Biochemist: The target is a bacterial rhodanese domain-containing protein: MSFEIINARMVKAYMQDKNAVLIDLRPQNEYLQEHVEGAVHMEMNTFEREIVRYDKTAVLIFYCDRGANSMIAARRADEMGYAAKSVIGGYGAFG

The starting minibinder is: NEEDIDEEDLEFIFEVAASFLRVETGDDVDIEEVERQVIRRFRELIEEEADEGGVSLEDRLDQLLDIAYDVLDEFEKQAKRDADD

This is the structural model for those sequences.
């Protein structure tokens, strides 16, 4: 496994790197109601096309509701050549 | 595409279990025994559901996470009882 599983408290430190991109994979309506500061929204069925806009030096940090989708997305992003991380516990872990 | 997870997906799930446990536990828990229990219970679950098609990787990862939290909780409760001496 080449991607890293991280907890929510580690995200703030990683976001100090200007190459870090925080990605919210939850439904769009949930993202629009509230989301982690700085997160962009993507959907599970389109994220592969959306991330290709980022340089391969980007660090892609995925979160979702619980962590399952973020792990799947991080695995796929790693296969595509990105440094990828998944946040265990999802959005709720940031609270 | 009835999403019987293949051997590569199983390896991924077990690597997730190992990585998750290292993130969620401190040094005072026997991580190797916790991991063995998680894998054992997950294999039992798969056997129980052998006739069910359509269990996705997402669903299997959710099941793994549920099992992992349950096992961790059991071990942490036992460690606290042992430390009360």
């Amino acid at each position: 496994m080449s991607f890293e599983i991280i907890n929510a408290r580690m995200v703030k430190a990683y976001m100090q790197d200007k190459n870090a991109v925080l990605i919210d994979l939850r439904p769009q309506n949930e993202y629009l109601q509230e989301h982690v500061e700085g997160a962009v929204h993507m959907e599970m069925n389109t994220f592969e096309r959306e991330i290709v806009r980022y340089d391969k030096t980007a660090v892609l940090i995925f979160y979702c509701d619980r962590g399952a989708n973020s792990m799947i997305a991080a695995r796929r992003a790693d296969e595509m050549g990105y440094a990828a991380k998944s946040v265990i516990g999802g959005y709720g872990a940031f609270g | 595409n009835e999403e019987d997870i293949d051997e590569e997906d199983l390896e991924f799930i077990f690597e997730v279990a190992a990585s998750f446990l290292r993130v969620e536990t401190g040094d005072d828990v026997d991580i190797e025994e916790v991991e063995r229990q998680v894998i054992r219970r997950f294999r039992e679950l798969i056997e129980e559901e052998a006739d069910e098609g359509g269990v996705s990787l997402e669903d299997r990862l959710d099941q793994l996470l549920d099992i992992a939290y349950d096992v961790l909780d059991e071990f942490e409760k036992q460690a606290k009882r042992d430390a009360d001496d």

Structural biologist: Every structure and binding outcome here is computed, not measured.

Biochemist: What do E15G, E24R and D66E do to the binder?

Structural biologist: Predicted affinity falls. Originally, Glu15 hydrogen-bonds to the backbone of target Met1, Glu24 grazes target Ile88, and Asp66 forms a salt bridge with target Arg66. The candidate cannot be placed reliably, and no swap can be singled out.

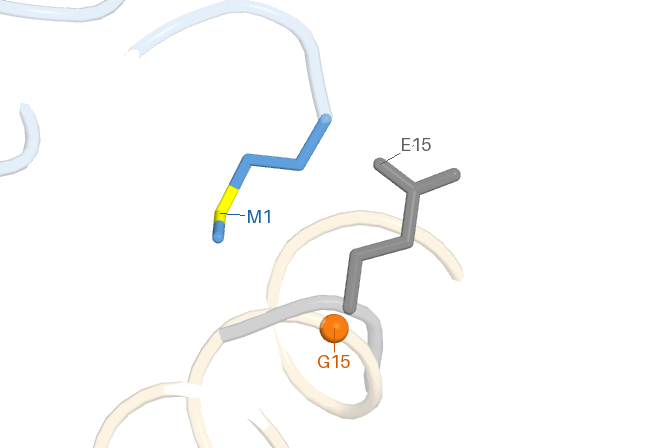
E15G near target Met1, with the old side chain gray, the new orange and target residues blue. Each close-up shows one of several predicted models, with close polar atoms joined by dashes; only those that persist from model to model count as bonds in the text.

Biochemist: And F12Q, in the first helix?

Structural biologist: Computed binding goes down sharply. Phe12 rests against the target's Met1, Phe3, Met71 and Arg75, whereas glutamine leaves the binding position uncertain. A polar amide probably suits this largely greasy patch poorly.

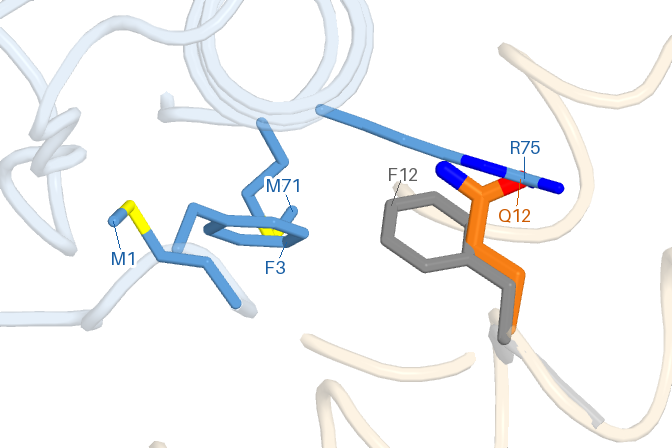
F12Q with target Met1, Phe3, Met71 and Arg75.

Biochemist: What about S19Q, along the same helix?

Structural biologist: Predicted affinity rises, making this the current lead. Ser19 simply touches target Ile5. Gln19 also contacts target Glu4 and hydrogen-bonds to the backbone of Phe3 and Ile5. Reaching that strand apparently outweighs losing Phe12's contact and Glu15's hydrogen bond with target Met1.

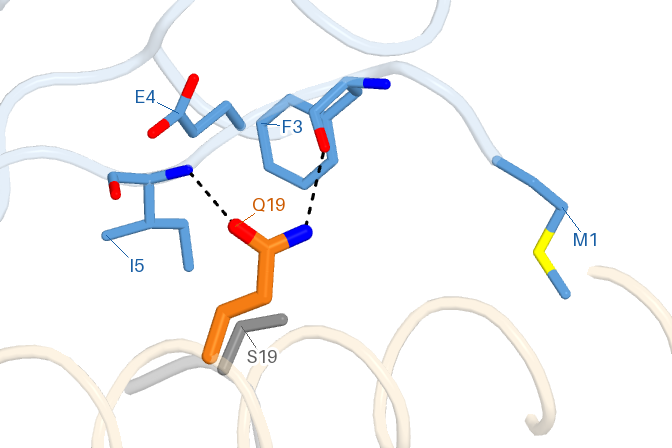
S19Q with target Met1, Phe3, Glu4 and Ile5.

Biochemist: Suppose we add I31E, E58L and L65I.

Structural biologist: Computed binding goes up, and all three carry forward. In the third helix, Leu58 trades glutamate's hydrogen bond to target Asn69 for packing against Ala68, Asn69 and Ile72. Ile65 keeps leucine's contact with target Met71 and adds Arg66 and Ala68. Position 31 stays off the interface. Broader nonpolar packing may explain the gain, though no swap is isolated.

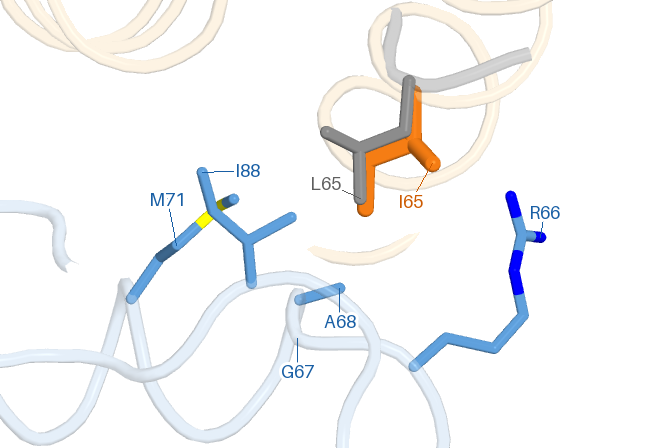
L65I with target Arg66, Gly67, Ala68, Met71 and Ile88.

Biochemist: How about F12M, A18R and F20T together?

Structural biologist: Predicted affinity rises, so these join the current lead. Met12 covers target Phe3, Met71 and Arg75 as phenylalanine does, Thr20 still meets target Ile88, and position 18 has no lasting contact. Binder Val23 gains a backbone hydrogen bond to target Asn7, while Gln19 loses its bond to Phe3. These mixed shifts leave the cause unclear.

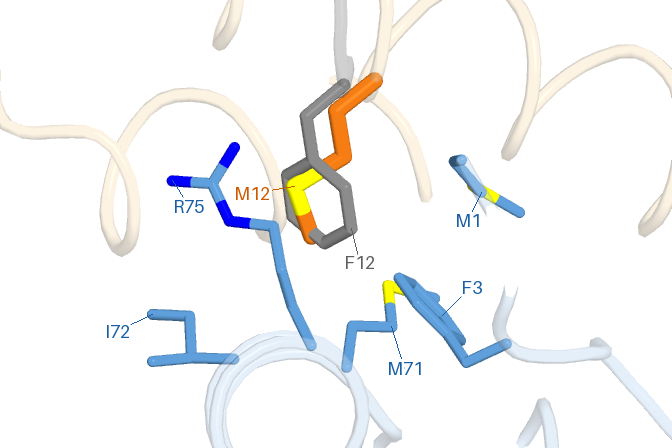
F12M with target Met1, Phe3, Met71, Ile72 and Arg75.

Biochemist: What happens with E24H?

Structural biologist: There is a steep fall in predicted affinity. Glu24 lies against target Ile88 in the current lead, while histidine yields no dependable complex. Ring shape or lost charge could matter, but that contact doesn't settle it.

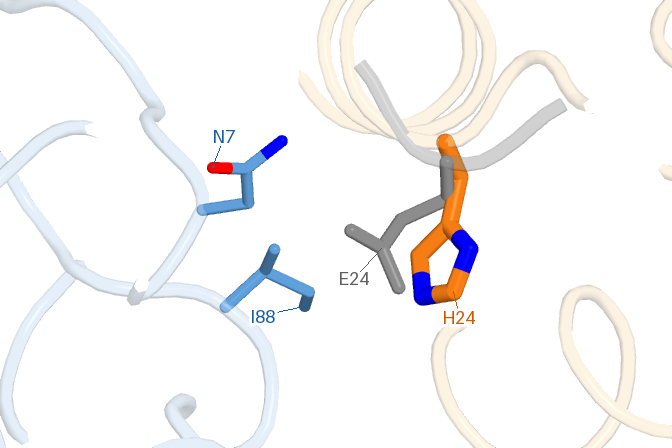
E24H with target Asn7 and Ile88.

Biochemist: And E15D with T20V and D28G?

Structural biologist: Computed binding holds about level, so the current lead stays. The shorter Asp15 leaves target Met1 and just brushes Ser2. Val20 meets target Ile88 like threonine, suggesting the hydroxyl is dispensable. Loop position 28 remains out of contact.

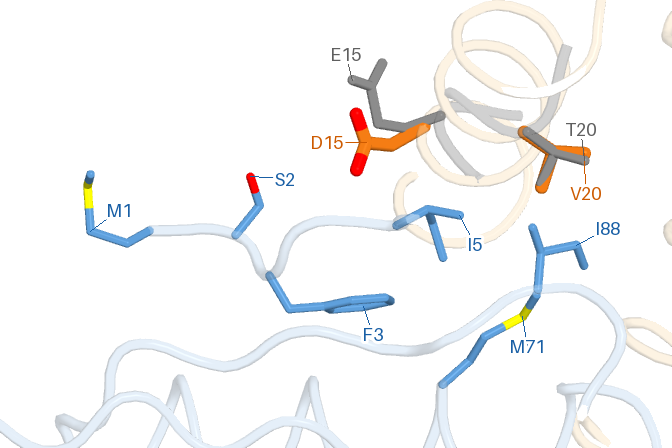
T20V and E15D with target Met1, Ser2, Phe3, Ile5, Met71 and Ile88.

Biochemist: What comes of M12D, E15F and L58W?

Structural biologist: Predicted affinity falls a long way, with no trustworthy pose. Aspartate puts charge where Met12 covers target Phe3 and Met71. Phenylalanine replaces Glu15 beside target Met1, and tryptophan may crowd Leu58's place against target Ala68, Asn69 and Ile72. F12Q makes position 12 a suspect, but any could contribute.

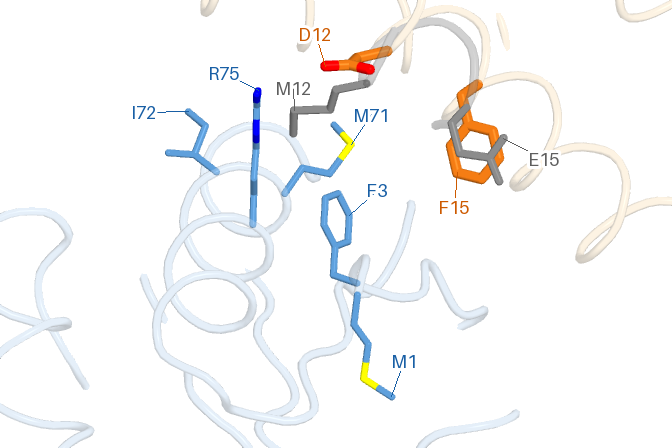
M12D and E15F with target Met1, Phe3, Met71, Ile72 and Arg75.

Biochemist: How does D62H fare?

Structural biologist: Down goes computed binding. Asp62 forms a salt bridge with target Arg66, while His62 leans on target Ala68 instead. Binder Ile65 also loses touch with Arg66. Negative charge may be preferable near that arginine.

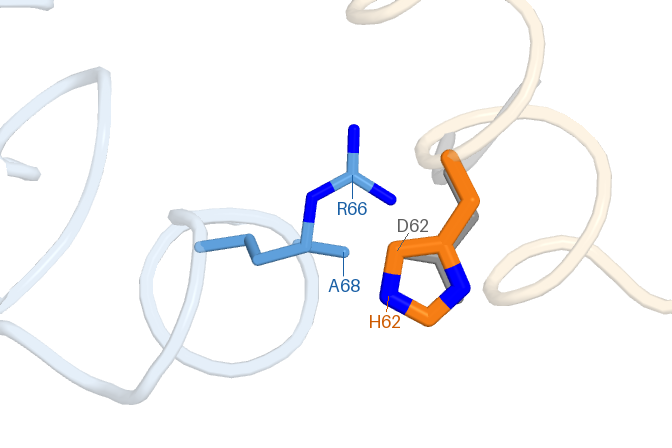
D62H with target Arg66 and Ala68.

Biochemist: Consider L61D, I65L and D66E.

Structural biologist: Predicted affinity falls heavily, and the binder's placement becomes unreliable. Leu61 nestles against target Ala68, Met71 and Ile72, where burying aspartate is probably costly. But Ile65's packing and Asp66's salt bridge to target Arg66 could suffer too.

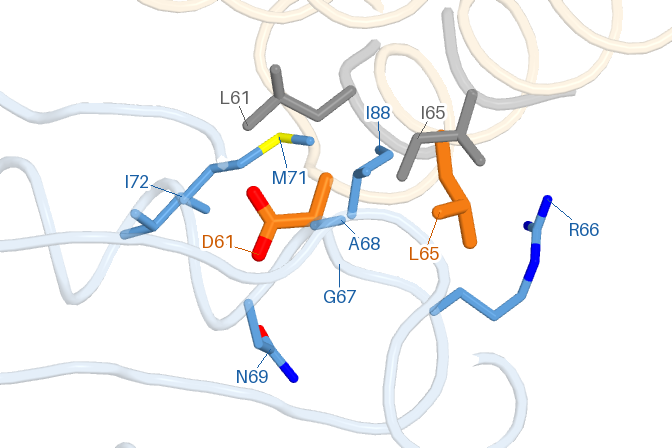
I65L and L61D, laid onto the earlier design's pose, with target Arg66, Gly67, Ala68, Asn69, Met71, Ile72 and Ile88.

Biochemist: What does I65A do alone?

Structural biologist: Computed binding goes far down. In the current lead, Ile65 spans target Arg66, Gly67, Ala68, Met71 and Ile88. Alanine gives no convincing pose, presumably because a methyl group cannot fill that space.

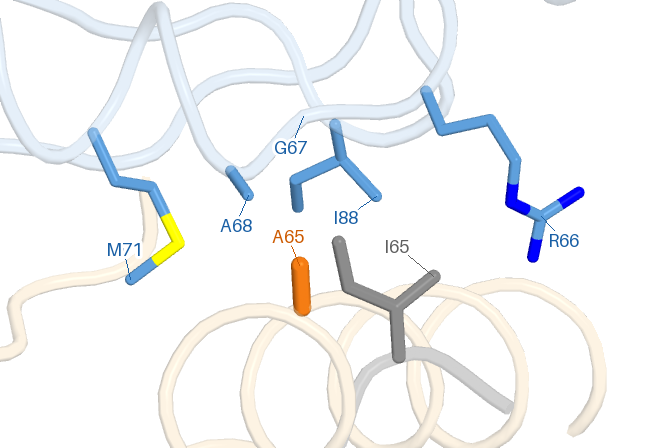
I65A with target Arg66, Gly67, Ala68, Met71 and Ile88.

Biochemist: And L58I, I65E and Y69V?

Structural biologist: The fall in predicted affinity is large, and no clear binding arrangement emerges. Glutamate brings charge to Ile65's site against target Met71 and Ile88. Valine shortens Tyr69, which also meets Ile88, and isoleucine reshapes Leu58 beside target Ile72. Lost nonpolar packing is plausible, but the effects can't be separated.

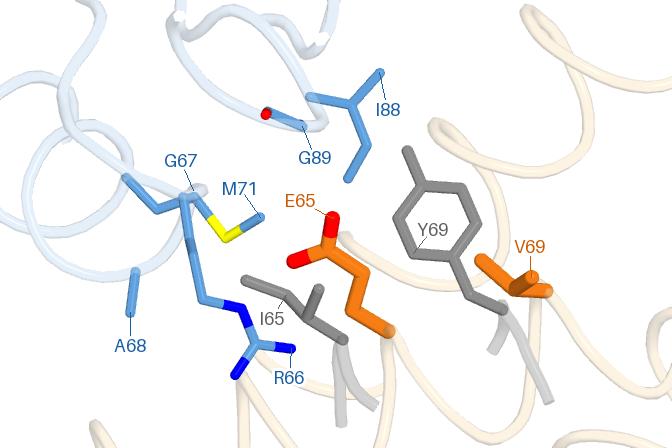
I65E and Y69V with target Arg66, Gly67, Ala68, Met71, Ile88 and Gly89.

Biochemist: What about pairing E8P with L61I?

Structural biologist: Computed binding goes down substantially. Ile61 keeps leucine's contacts with target Ala68 and Ile72 but misses Met71. Pro8 skims target Arg75 as glutamate does, yet may distort the first helix. Either swap could be responsible.

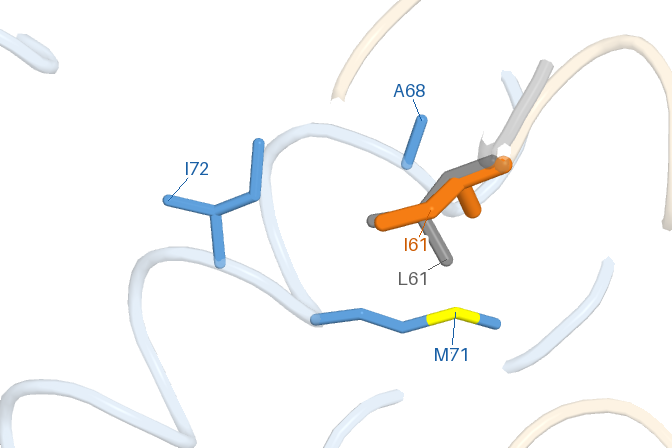
L61I with target Ala68, Met71 and Ile72.

Biochemist: How do L21V and D62E compare with the current lead?

Structural biologist: Predicted affinity rises, and both are kept. Position 21 has no regular target contact either way. Glu62 gives up aspartate's salt bridge and only grazes target Arg66 and Ala68. The contacts don't explain the gain, but that bridge appears dispensable, and glutamate retains the charge histidine lacks.

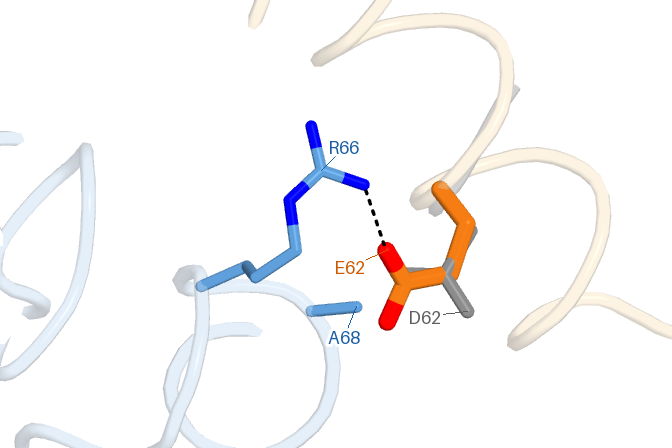
D62E with target Arg66 and Ala68.

Biochemist: Does D73E matter?

Structural biologist: Computed binding is essentially unchanged, so Asp73 stays. Neither acid at this third-helix position makes lasting contact with the target.

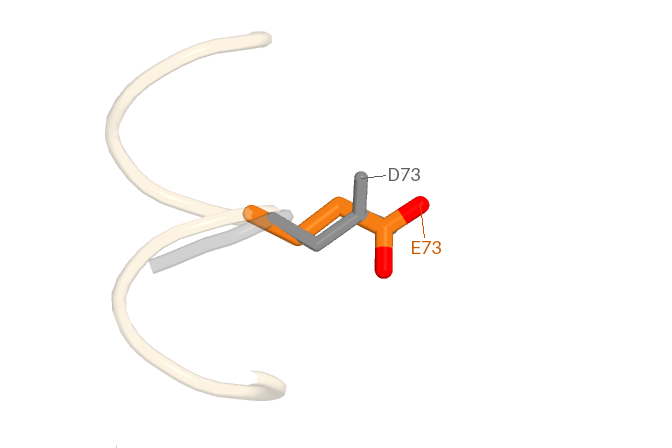
D73E, with no target residue close enough to draw.

Biochemist: And E52V, in a loop?

Structural biologist: Predicted affinity stays about the same, as neither side chain engages the target. The current lead keeps Glu52.

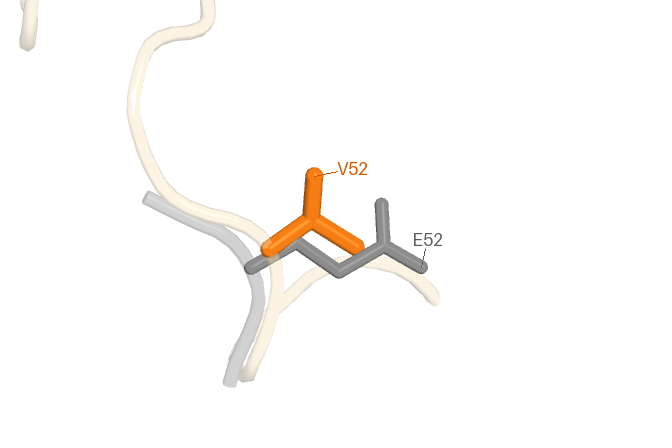
E52V, with no target residue near enough to show.

Biochemist: What about E3P, near the binder's amino terminus?

Structural biologist: There is no real shift in computed binding, and the swap is dropped. This loop position stays off the interface with either residue.

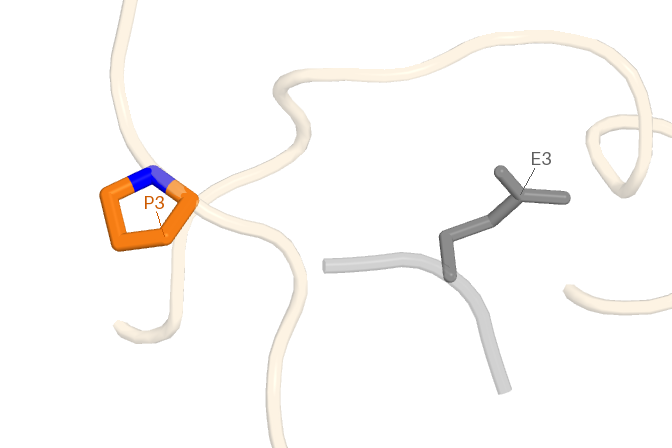
E3P, with the old binder laid onto the new pose and no target residue close enough to draw.

Biochemist: Which design is best overall?

Structural biologist: The one carrying F12M, A18R, S19Q, F20T, L21V, I31E, E58L, D62E and L65I. Its modelled interface is confident, and its predicted affinity is far above the start.

Its sequence is: NEEDIDEEDLEMIFEVARQTVRVETGDDVDEEEVERQVIRRFRELIEEEADEGGVSLLDRLEQLIDIAYDVLDEFEKQAKRDADD

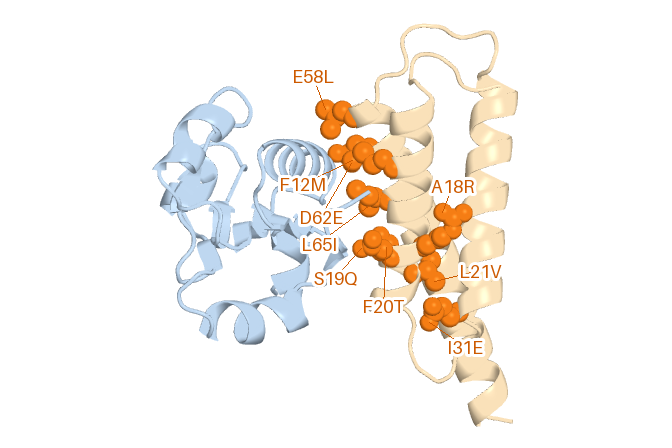
The final complex, with the target pale blue, the binder pale orange and side chains differing from the start as orange spheres.

Biochemist: So what does this target want from a binder?

Structural biologist: The predictions favor nonpolar side chains from two helices gathered around target Met71. On the first helix, that means methionine or phenylalanine at 12, alongside Val16. On the third, it means Leu58 and Leu61 against target Ala68 and Ile72, with Ile65 reaching from Met71 to Ile88. Binder Tyr69, Glu24 and threonine or valine at 20 also cover target Ile88.

Polar groups complete the modelled interface. Binder Gln19 hydrogen-bonds to the backbone of target Ile5, Asp9 pairs with target Arg75, and Asp66 with target Arg66. An acid seems preferable at 62, even without a salt bridge.

The predictions argue against glutamine at 12, alanine at 65, and histidine at 24 or 62. Charges at 12, 61 or 65 also look risky, though they appear only alongside other swaps.